Student: This site on bacterial pantothenate kinase mixes greasy side chains with acids, amides and exposed backbone. How can an antibody cover the first while finding polar partners for the rest?

The target sequence is: MVLPVSHKNEIDSIALGAKQLYDLKESALIVSTGTGTACVHFDGKNGNHLGGIAVGGGMLCGLGNLLFNNGDALEIDEFAEKGDKSKIDFLIGDVVNKIGNLSPEITAANFGKAVNSESATMENVAASLCNMIGEVIGTIAYLNAFLLGVDKVYFIGRTALLKNVRGGINERLQLAGIKGQYAENCEYANALGCIEN

The starting antibody Fv is: VH: EVQLQQSGAELVKPGASVKLSCTASGFTITHYYIHWVKQRPEQGLEWIGRINAFLGNTKYDPKFQGKATITADTSSNAAYLQLSSLTSEDTAVYFCARERFYRLYWGQGTLVTVSS VL: DIVLTQSPASLAVSLGQRATISCRASESLRYLADNLLHWYQQKPGQPPKLLIYRASNLESGIPTRFSGSGSRTDFTLTINPVEADDVATYYCQQSLSVPYAFGGGTKLEIK

Modelled complex:
Amino acid sequence: MVLPVSHKNEIDSIALGAKQLYDLKESALIVSTGTGTACVHFDGKNGNHLGGIAVGGGMLCGLGNLLFNNGDALEIDEFAEKGDKSKIDFLIGDVVNKIGNLSPEITAANFGKAVNSESATMENVAASLCNMIGEVIGTIAYLNAFLLGVDKVYFIGRTALLKNVRGGINERLQLAGIKGQYAENCEYANALGCIEN
Amino acid sequence: EVQLQQSGAELVKPGASVKLSCTASGFTITHYYIHWVKQRPEQGLEWIGRINAFLGNTKYDPKFQGKATITADTSSNAAYLQLSSLTSEDTAVYFCARERFYRLYWGQGTLVTVSS
Amino acid sequence: DIVLTQSPASLAVSLGQRATISCRASESLRYLADNLLHWYQQKPGQPPKLLIYRASNLESGIPTRFSGSGSRTDFTLTINPVEADDVATYYCQQSLSVPYAFGGGTKLEIK
Repeated sequence: MVLPVSHKNEIDSIALGAKQLYDLKESALIVSTGTGTACVHFDGKNGNHLGGIAVGGGMLCGLGNLLFNNGDALEIDEFAEKGDKSKIDFLIGDVVNKIGNLSPEITAANFGKAVNSESATMENVAASLCNMIGEVIGTIAYLNAFLLGVDKVYFIGRTALLKNVRGGINERLQLAGIKGQYAENCEYANALGCIEN
Repeated sequence: EVQLQQSGAELVKPGASVKLSCTASGFTITHYYIHWVKQRPEQGLEWIGRINAFLGNTKYDPKFQGKATITADTSSNAAYLQLSSLTSEDTAVYFCARERFYRLYWGQGTLVTVSS
Repeated sequence: DIVLTQSPASLAVSLGQRATISCRASESLRYLADNLLHWYQQKPGQPPKLLIYRASNLESGIPTRFSGSGSRTDFTLTINPVEADDVATYYCQQSLSVPYAFGGGTKLEIK
């Protein structure tokens, strides 16, 4: 290893990168999406780690390799665009009883229909996989937004740029009235996506 | 442009070994299986084996166990096929192929001629 | 090991007519809701070229006169209408399990 990297250095790099990318001046929630996912509170000066999950680009690539013999995240995302997650997931509309004002398009159980493999084409499985990863990221993001009392989440890292992952993130953020910010160059600021070197 | 570029034709003597290369451009081999396939003159296609270029693990058709060794070098973005103890039965075109979603995309092939 | 039996071994077809090539697998090629059976065209001195993937999906850039059908163990490649450029050998290939297998090939000629 050329330079030592600590957990504190990673959190500082996330906060600094996001601060520069988004011109952050006050308290903000940053979510770094790389191999895994980390949540960081920028308090106006410093980044404070709020926790993370081992769900992100690493899971997408690993499961893609196991399921499709393809571990390329961009190709899996493009493949997912051709799929229909409703063939793999149970949606609210599949449960005919009314559940308040929830949209019938909202996911009720990821991979819930996969027990019956008749609709499980590789495209449909890829769509459900990308969406599931996005929904998990979006859920942890809005829970941390509630904890901090903010209504925006600032994303960095390559995983949040995958269209079918971002779709799942945004679907969950919308349920909570939280807005996601995705700057054009946000993958450049992702230190955690760079276990890297 | 995405492609696999294979090394040039080989003329070798019986009993020797040869190492063929397959270099990827436009993609990173660590995300894919790389396969090797043999085709003798005027004959069909025979699957030799494959490598997971990320993990380094291999699988071979039993007919090629001990004959073929598949390796990969991530720094050169290339896969290799080594053939040992060559005989006239090894005279063939050898193809490498990238697997994407269970289907194969082929290099141009390398002719190996084993002459006594 | 999965064996693919391709028929006929050779086929002569007049220009503008239909060519039909059969591939039978010794066991089901179903994986999830797909069939892992693919069709390749090979002209002399060239590598195989993907035509049809997962039984019935047309590869990008391949003319619509090529089509595939079938499921589980029985598969068909259809060329309709046959053109002069279609003179080649055609192979089916399974990717369900290692060792991967190819059919014996079908040589298509213009009558």

Tutor: We can follow its mutations, bearing in mind that all structures and binding outcomes here are computed, not measured. Numbering runs sequentially along each chain, and the starting Fv is our first working design.

Student: Take heavy-chain Tyr32 to His, Tyr33 to Arg and Phe101 to Val. On the target, Tyr32 touches Asn70 and Glu75, Tyr33 touches Asn69, and Phe101 covers Phe68, Asn70, Glu75 and Phe79. My colleague expects poorer binding. Do you agree?

Tutor: Yes, it is predicted to be far poorer, with no reliable pose. Valine may be too small to cover the target's two phenylalanines, though any of the mutations could be responsible.

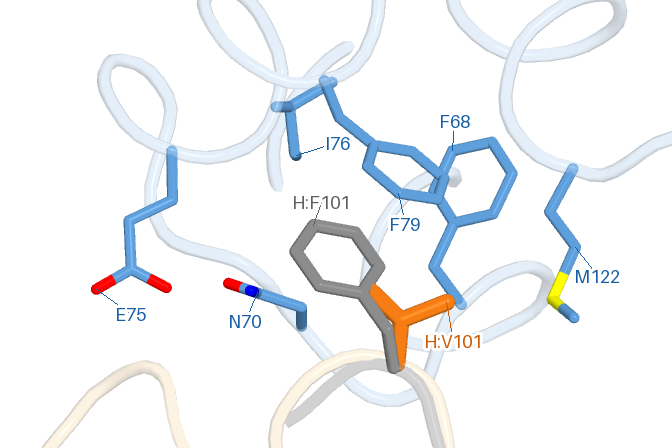
Heavy-chain Phe101 to Val near target Phe68 and Phe79, with the old side chain gray, the new one orange and target residues blue. These views use one predicted model apiece and draw its polar contacts as dashes; the text counts only contacts that most of the models share.

Student: Is heavy-chain Tyr32 to Arg, Tyr33 to Ser and Asn52 to Ser a stronger binder? Besides those tyrosine contacts, Asn52 grazes target Asn65.

Tutor: No, it is predicted to be weaker, and its placement is uncertain. Losing both rings may leave the target's polar loop poorly covered.

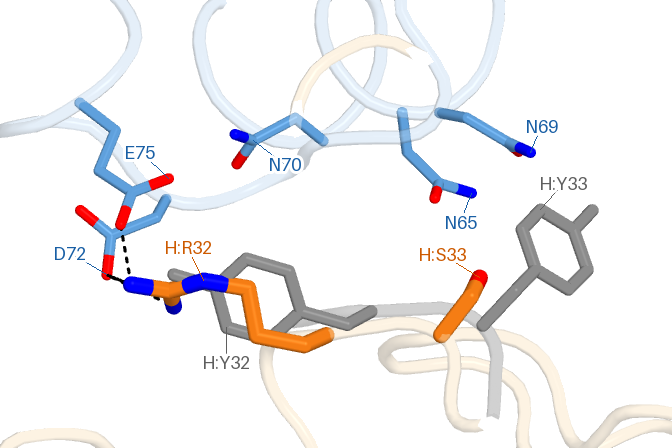
Heavy-chain Tyr32 to Arg and Tyr33 to Ser near target Asn69, Asn70 and Glu75.

Student: Next come heavy-chain Phe101 to Leu and Tyr102 to Arg, with light-chain Tyr100 to Phe, which brushes target Asn69. Tyr102 hydrogen-bonds to the target's Leu67 backbone and touches Leu67, Phe68, Asn69 and Met122. Does the modelled complex tighten or loosen?

Tutor: It loosens greatly, with no dependable arrangement. Arginine's charge probably suits that greasy patch badly.

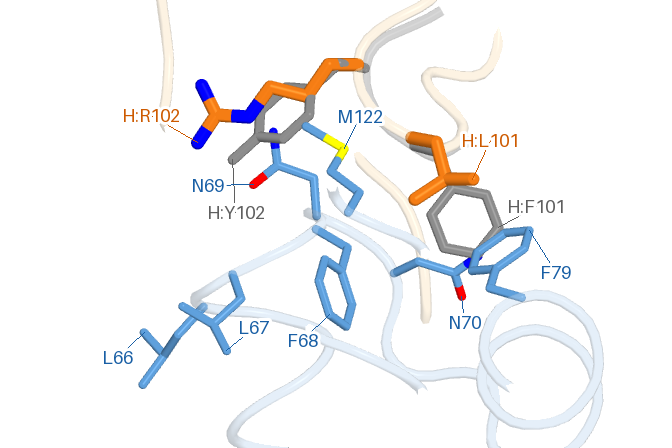
Heavy-chain Phe101 to Leu and Tyr102 to Arg near target Leu67, Phe68 and Met122.

Student: Consider heavy-chain Tyr33 to Phe and Tyr102 to Asp, with light-chain Arg54 to Lys. Arg54 touches target Met122 and forms a salt bridge with Glu123. Would my colleague be right to expect poorer binding?

Tutor: Yes, the prediction is far worse and the pose unresolved. Burying aspartate against hydrophobic residues is a plausible cost.

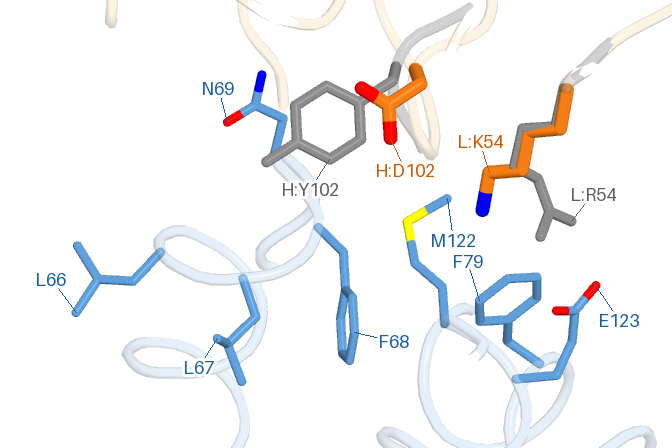
Heavy-chain Tyr102 to Asp and light-chain Arg54 to Lys, laid onto the earlier pose, near target Phe68, Met122 and Glu123.

Student: Do heavy-chain Glu99 to Gln and Tyr102 to Arg, with light-chain Leu36 to Ile, strengthen binding? Glu99 hydrogen-bonds to target Asn69, and Leu36 skims Met122.

Tutor: No, predicted binding is much weaker, without a trustworthy pose. Charge at heavy-chain 102 is again a suspect, though never tested alone.

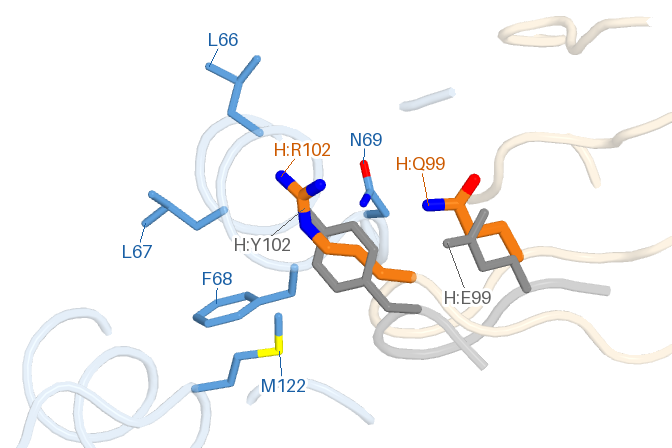
Heavy-chain Tyr102 to Arg and Glu99 to Gln near target Leu67, Phe68 and Asn69.

Student: Heavy-chain Tyr32 to Lys, Glu99 to Ser and Phe101 to Ile alter contacts with target Glu75, Asn69 and Phe68, respectively. Tighter or looser in the model?

Tutor: Much looser, with no settled position. Serine may fall short of Asn69, and isoleucine lacks a flat aromatic face.

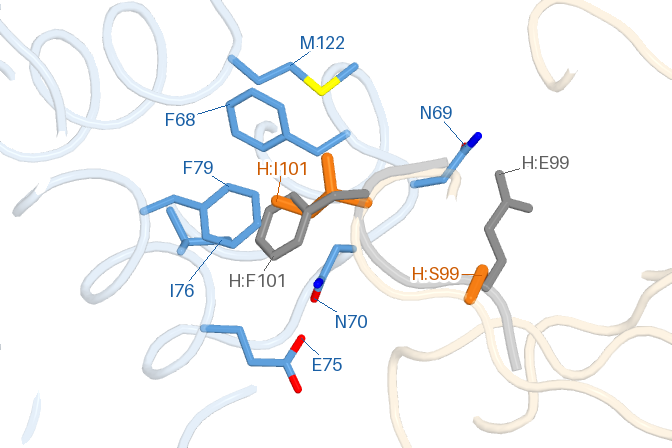
Heavy-chain Phe101 to Ile and Glu99 to Ser near target Phe68, Asn69 and Phe79.

Student: My colleague expects poorer binding from heavy-chain Arg98 to Asn with light-chain Leu36 to Asp and Arg54 to Leu. The arginines pair with target Glu75 and Glu123, respectively. Your opinion?

Tutor: The model agrees, by a wide margin, and cannot place the antibody reliably. Removing both salt bridges and adding an acid probably clashes with this acidic surface.

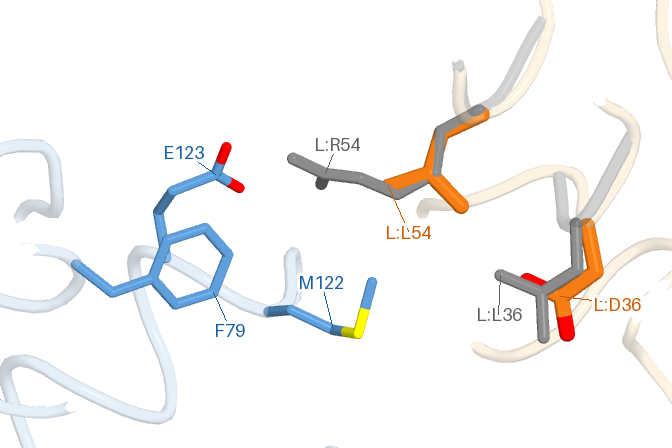
Light-chain Arg54 to Leu and Leu36 to Asp, laid onto the earlier pose, near target Met122 and Glu123.

Student: Is light-chain Asp34 to Tyr stronger? Asp34 touches target Thr121 and hydrogen-bonds to the Met122 backbone, but lies near the like-charged Glu123.

Tutor: No, it is predicted to be far weaker, with no clear pose. This mutation stands alone, so the position matters. A compact backbone partner seems worth more than relief from repulsion.

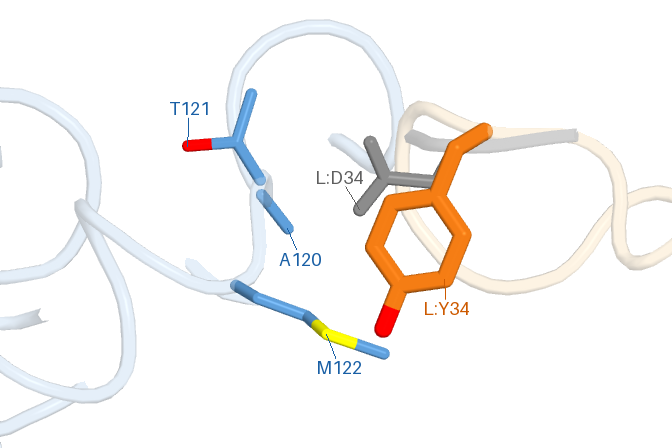
Light-chain Asp34 to Tyr near target Ala120, Thr121 and Met122.

Student: Heavy-chain Tyr102 to Val replaces the ring lying against target Leu67, Phe68, Asn69 and Met122. Does the modelled complex tighten or loosen?

Tutor: It tightens, and this becomes the working design. Valine touches only Met122, and light-chain Arg54 loses its contact with that residue. The contacts don't explain the gain, though tyrosine's hydroxyl may have been awkward to accommodate.

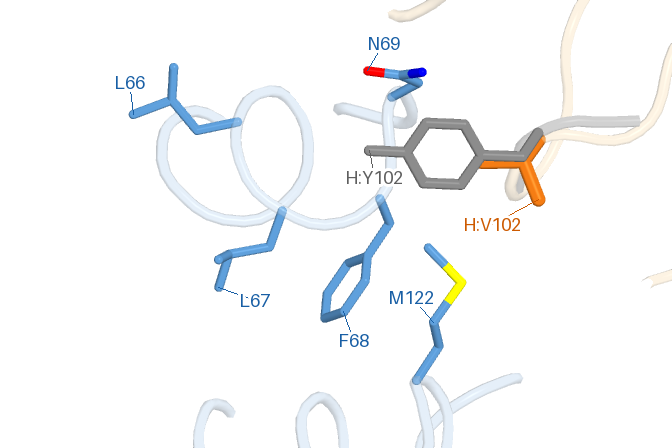
Heavy-chain Tyr102 to Val near target Leu67, Phe68 and Met122.

Student: Now take heavy-chain Arg100 to Glu, Val102 to Gly and Arg103 to Lys. Arg100 pairs with target Glu75, Val102 touches Met122, and Arg103 has no steady partner. Poorer, as my colleague thinks?

Tutor: Yes, far poorer in the prediction, and the pose is doubtful. Glutamate likely repels Glu75, while glycine offers Met122 no side chain.

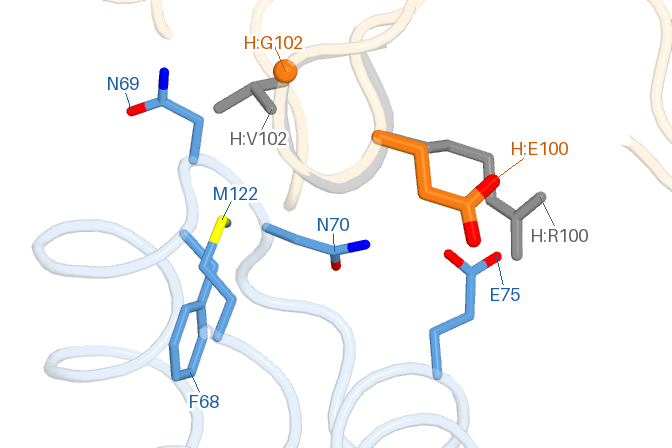
Heavy-chain Arg100 to Glu and Val102 to Gly near target Glu75 and Met122.

Student: Is heavy-chain Asn57 to Ser, Arg100 to Gln and Phe101 to Leu stronger? Asn57 has no lasting contact, Arg100 meets target Glu75, and Phe101 now also reaches Ile76.

Tutor: No, it is computed to be much weaker, with no convincing placement. Every variant lacking Phe101 fares badly, suggesting the ring matters, although other mutations always accompany its loss.

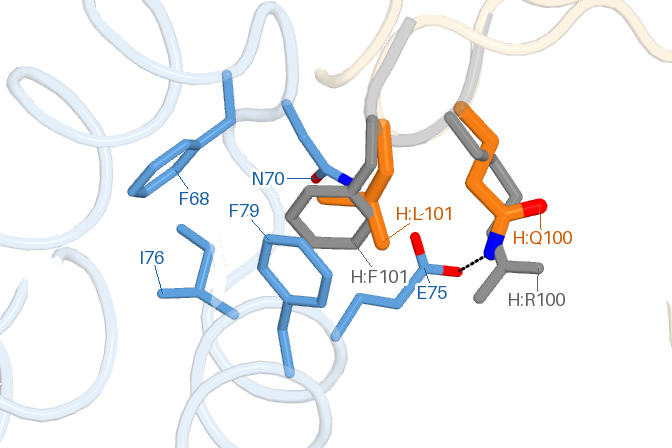
Heavy-chain Phe101 to Leu and Arg100 to Gln near target Phe68, Glu75 and Phe79.

Student: What about heavy-chain Asn52 to Thr and Val102 to Leu, with light-chain Ala33 to Ser? The first two border target Asn65 and Met122. Ala33 nestles against Glu118 through Thr121, bonding backbone to backbone with Ala120. Tighter or looser?

Tutor: The modelled complex loosens sharply and has no reliable geometry. Serine's hydroxyl may disturb that snug loop contact, but the cause is unresolved.

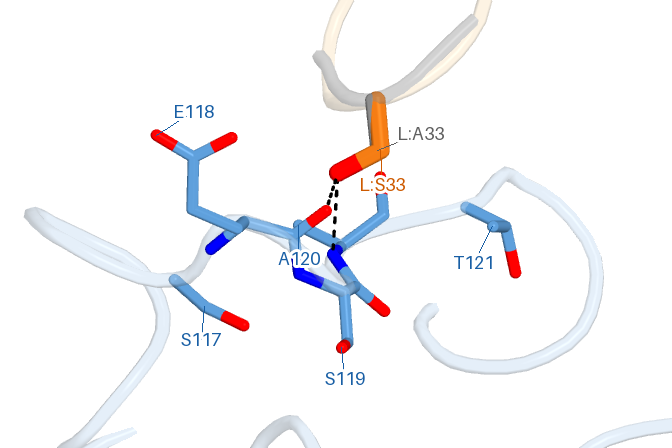
Light-chain Ala33 to Ser near target Glu118, Ser119, Ala120 and Thr121.

Student: Light-chain Tyr31 hydrogen-bonds to the target's Leu67 backbone and touches Met122. Does Tyr31 to His bind more poorly, as my colleague suspects?

Tutor: No, predicted binding is comparable, and the working design keeps tyrosine. Histidine makes no steady contact, so those interactions seem dispensable here.

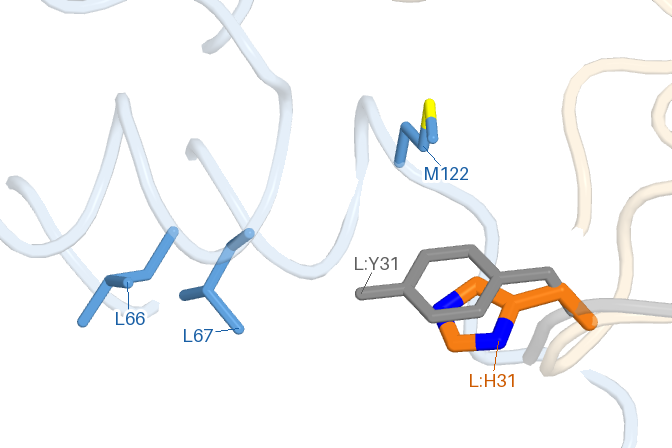
Light-chain Tyr31 to His near target Leu67 and Met122.

Student: Is heavy-chain His31 to Lys, Tyr32 to His and Arg100 to Tyr stronger? His31 touches target Gly71 and Asp72, Tyr32 hydrogen-bonds to Asp72 and Glu75, and Arg100 pairs with Glu75.

Tutor: Yes, it is predicted to be stronger, and all three carry forward. Lys31 keeps the backbone bond to Gly71, His32 hydrogen-bonds to Glu75, and Tyr100 rests against Glu75 without a salt bridge. Lysine near Asp72 may help electrostatically, but no single mutation can take the credit.

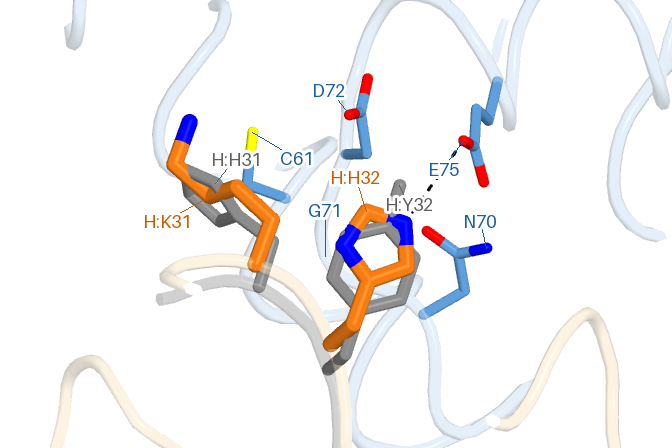
Heavy-chain His31 to Lys and Tyr32 to His near target Gly71, Asp72 and Glu75.

Student: Consider heavy-chain Arg103 to Leu with light-chain Leu32 to Phe and Arg54 to Lys. On the target, Arg103 lies near the like-charged Lys82, Leu32 touches Ala120, and Arg54 pairs with Glu123. Does the modelled complex tighten or loosen?

Tutor: It loosens greatly, leaving the pose uncertain. Lysine may not reproduce arginine's reach to Glu123, or phenylalanine may crowd the loop.

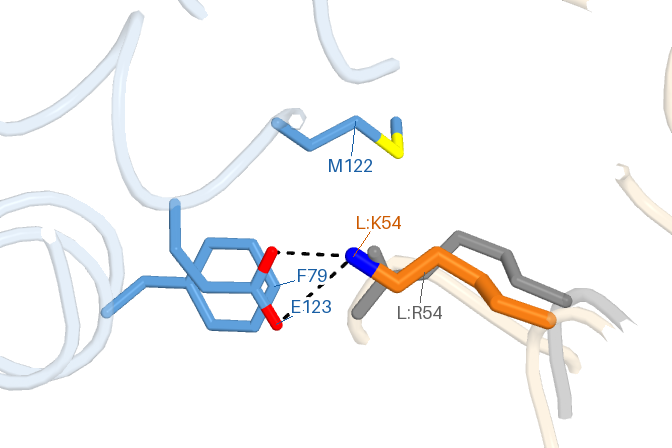
Light-chain Arg54 to Lys near target Met122 and Glu123.

Student: Take heavy-chain Val102 to Phe with light-chain Tyr31 to His and Asn57 to Ile. Val102 and Tyr31 touch target Met122, Tyr31 bonds to the Leu67 backbone, and Asn57 has no steady contact. Is my colleague right to expect poorer binding?

Tutor: No, predicted binding is stronger, and these mutations are kept. Phe102 covers Leu67, Phe68, Asn69 and Met122, His31 retains tyrosine's contacts, and Ile57 has no steady partner. Light-chain Leu32, Asp34 and Arg54 gain contact with Met122, while heavy-chain Lys31 loses Gly71 and His32 loses Asp72. A ring without a hydroxyl plausibly suits this patch, though its contribution isn't isolated.

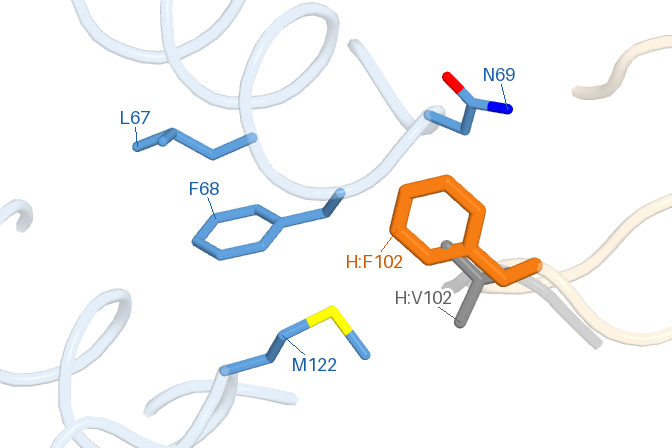
Heavy-chain Val102 to Phe near target Leu67, Phe68, Asn69 and Met122.

Student: Which design is best overall?

Tutor: That last variant, which has a confidently modelled interface and is predicted to bind far better than the start.

Its sequence is: VH: EVQLQQSGAELVKPGASVKLSCTASGFTITKHYIHWVKQRPEQGLEWIGRINAFLGNTKYDPKFQGKATITADTSSNAAYLQLSSLTSEDTAVYFCAREYFFRLYWGQGTLVTVSS VL: DIVLTQSPASLAVSLGQRATISCRASESLRHLADNLLHWYQQKPGQPPKLLIYRASILESGIPTRFSGSGSRTDFTLTINPVEADDVATYYCQQSLSVPYAFGGGTKLEIK

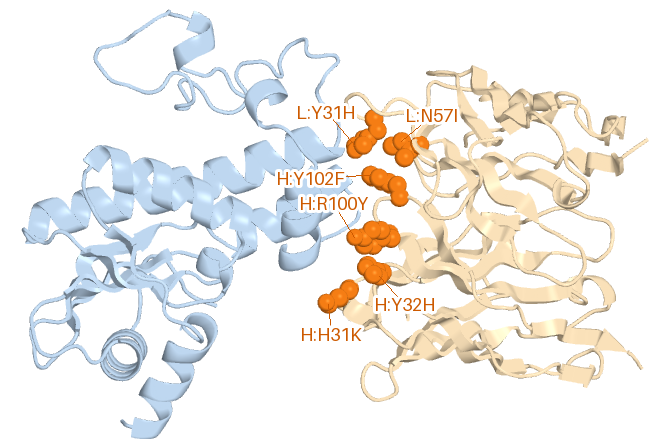
The final complex, with the target pale blue, the binder pale orange and side chains that differ from the start as orange spheres.

Student: So what does this target want from a binder?

Tutor: The predictions favor a hydrophobic center, with heavy-chain Phe101 against target Phe68 and Phe79, and Phe102 against Leu67 and Met122. Around it they favor polar partners: heavy-chain His32 for target Glu75, Glu99 for Asn69, and Tyr33 for Asn65. Heavy-chain Lys31 and Tyr100 flank the target's Asp72 and Glu75.

On the light chain, they favor small Ala33 and compact Asp34 bonding to the backbone of target Ala120 and Met122, with Arg30 and Arg54 pairing with target Glu118 and Glu123.

Avoid tyrosine at light-chain 34. Less certainly, because these come from combined mutations, avoid charge at heavy-chain 102, an acid facing target Glu75, and replacing heavy-chain Phe101 or light-chain Arg54.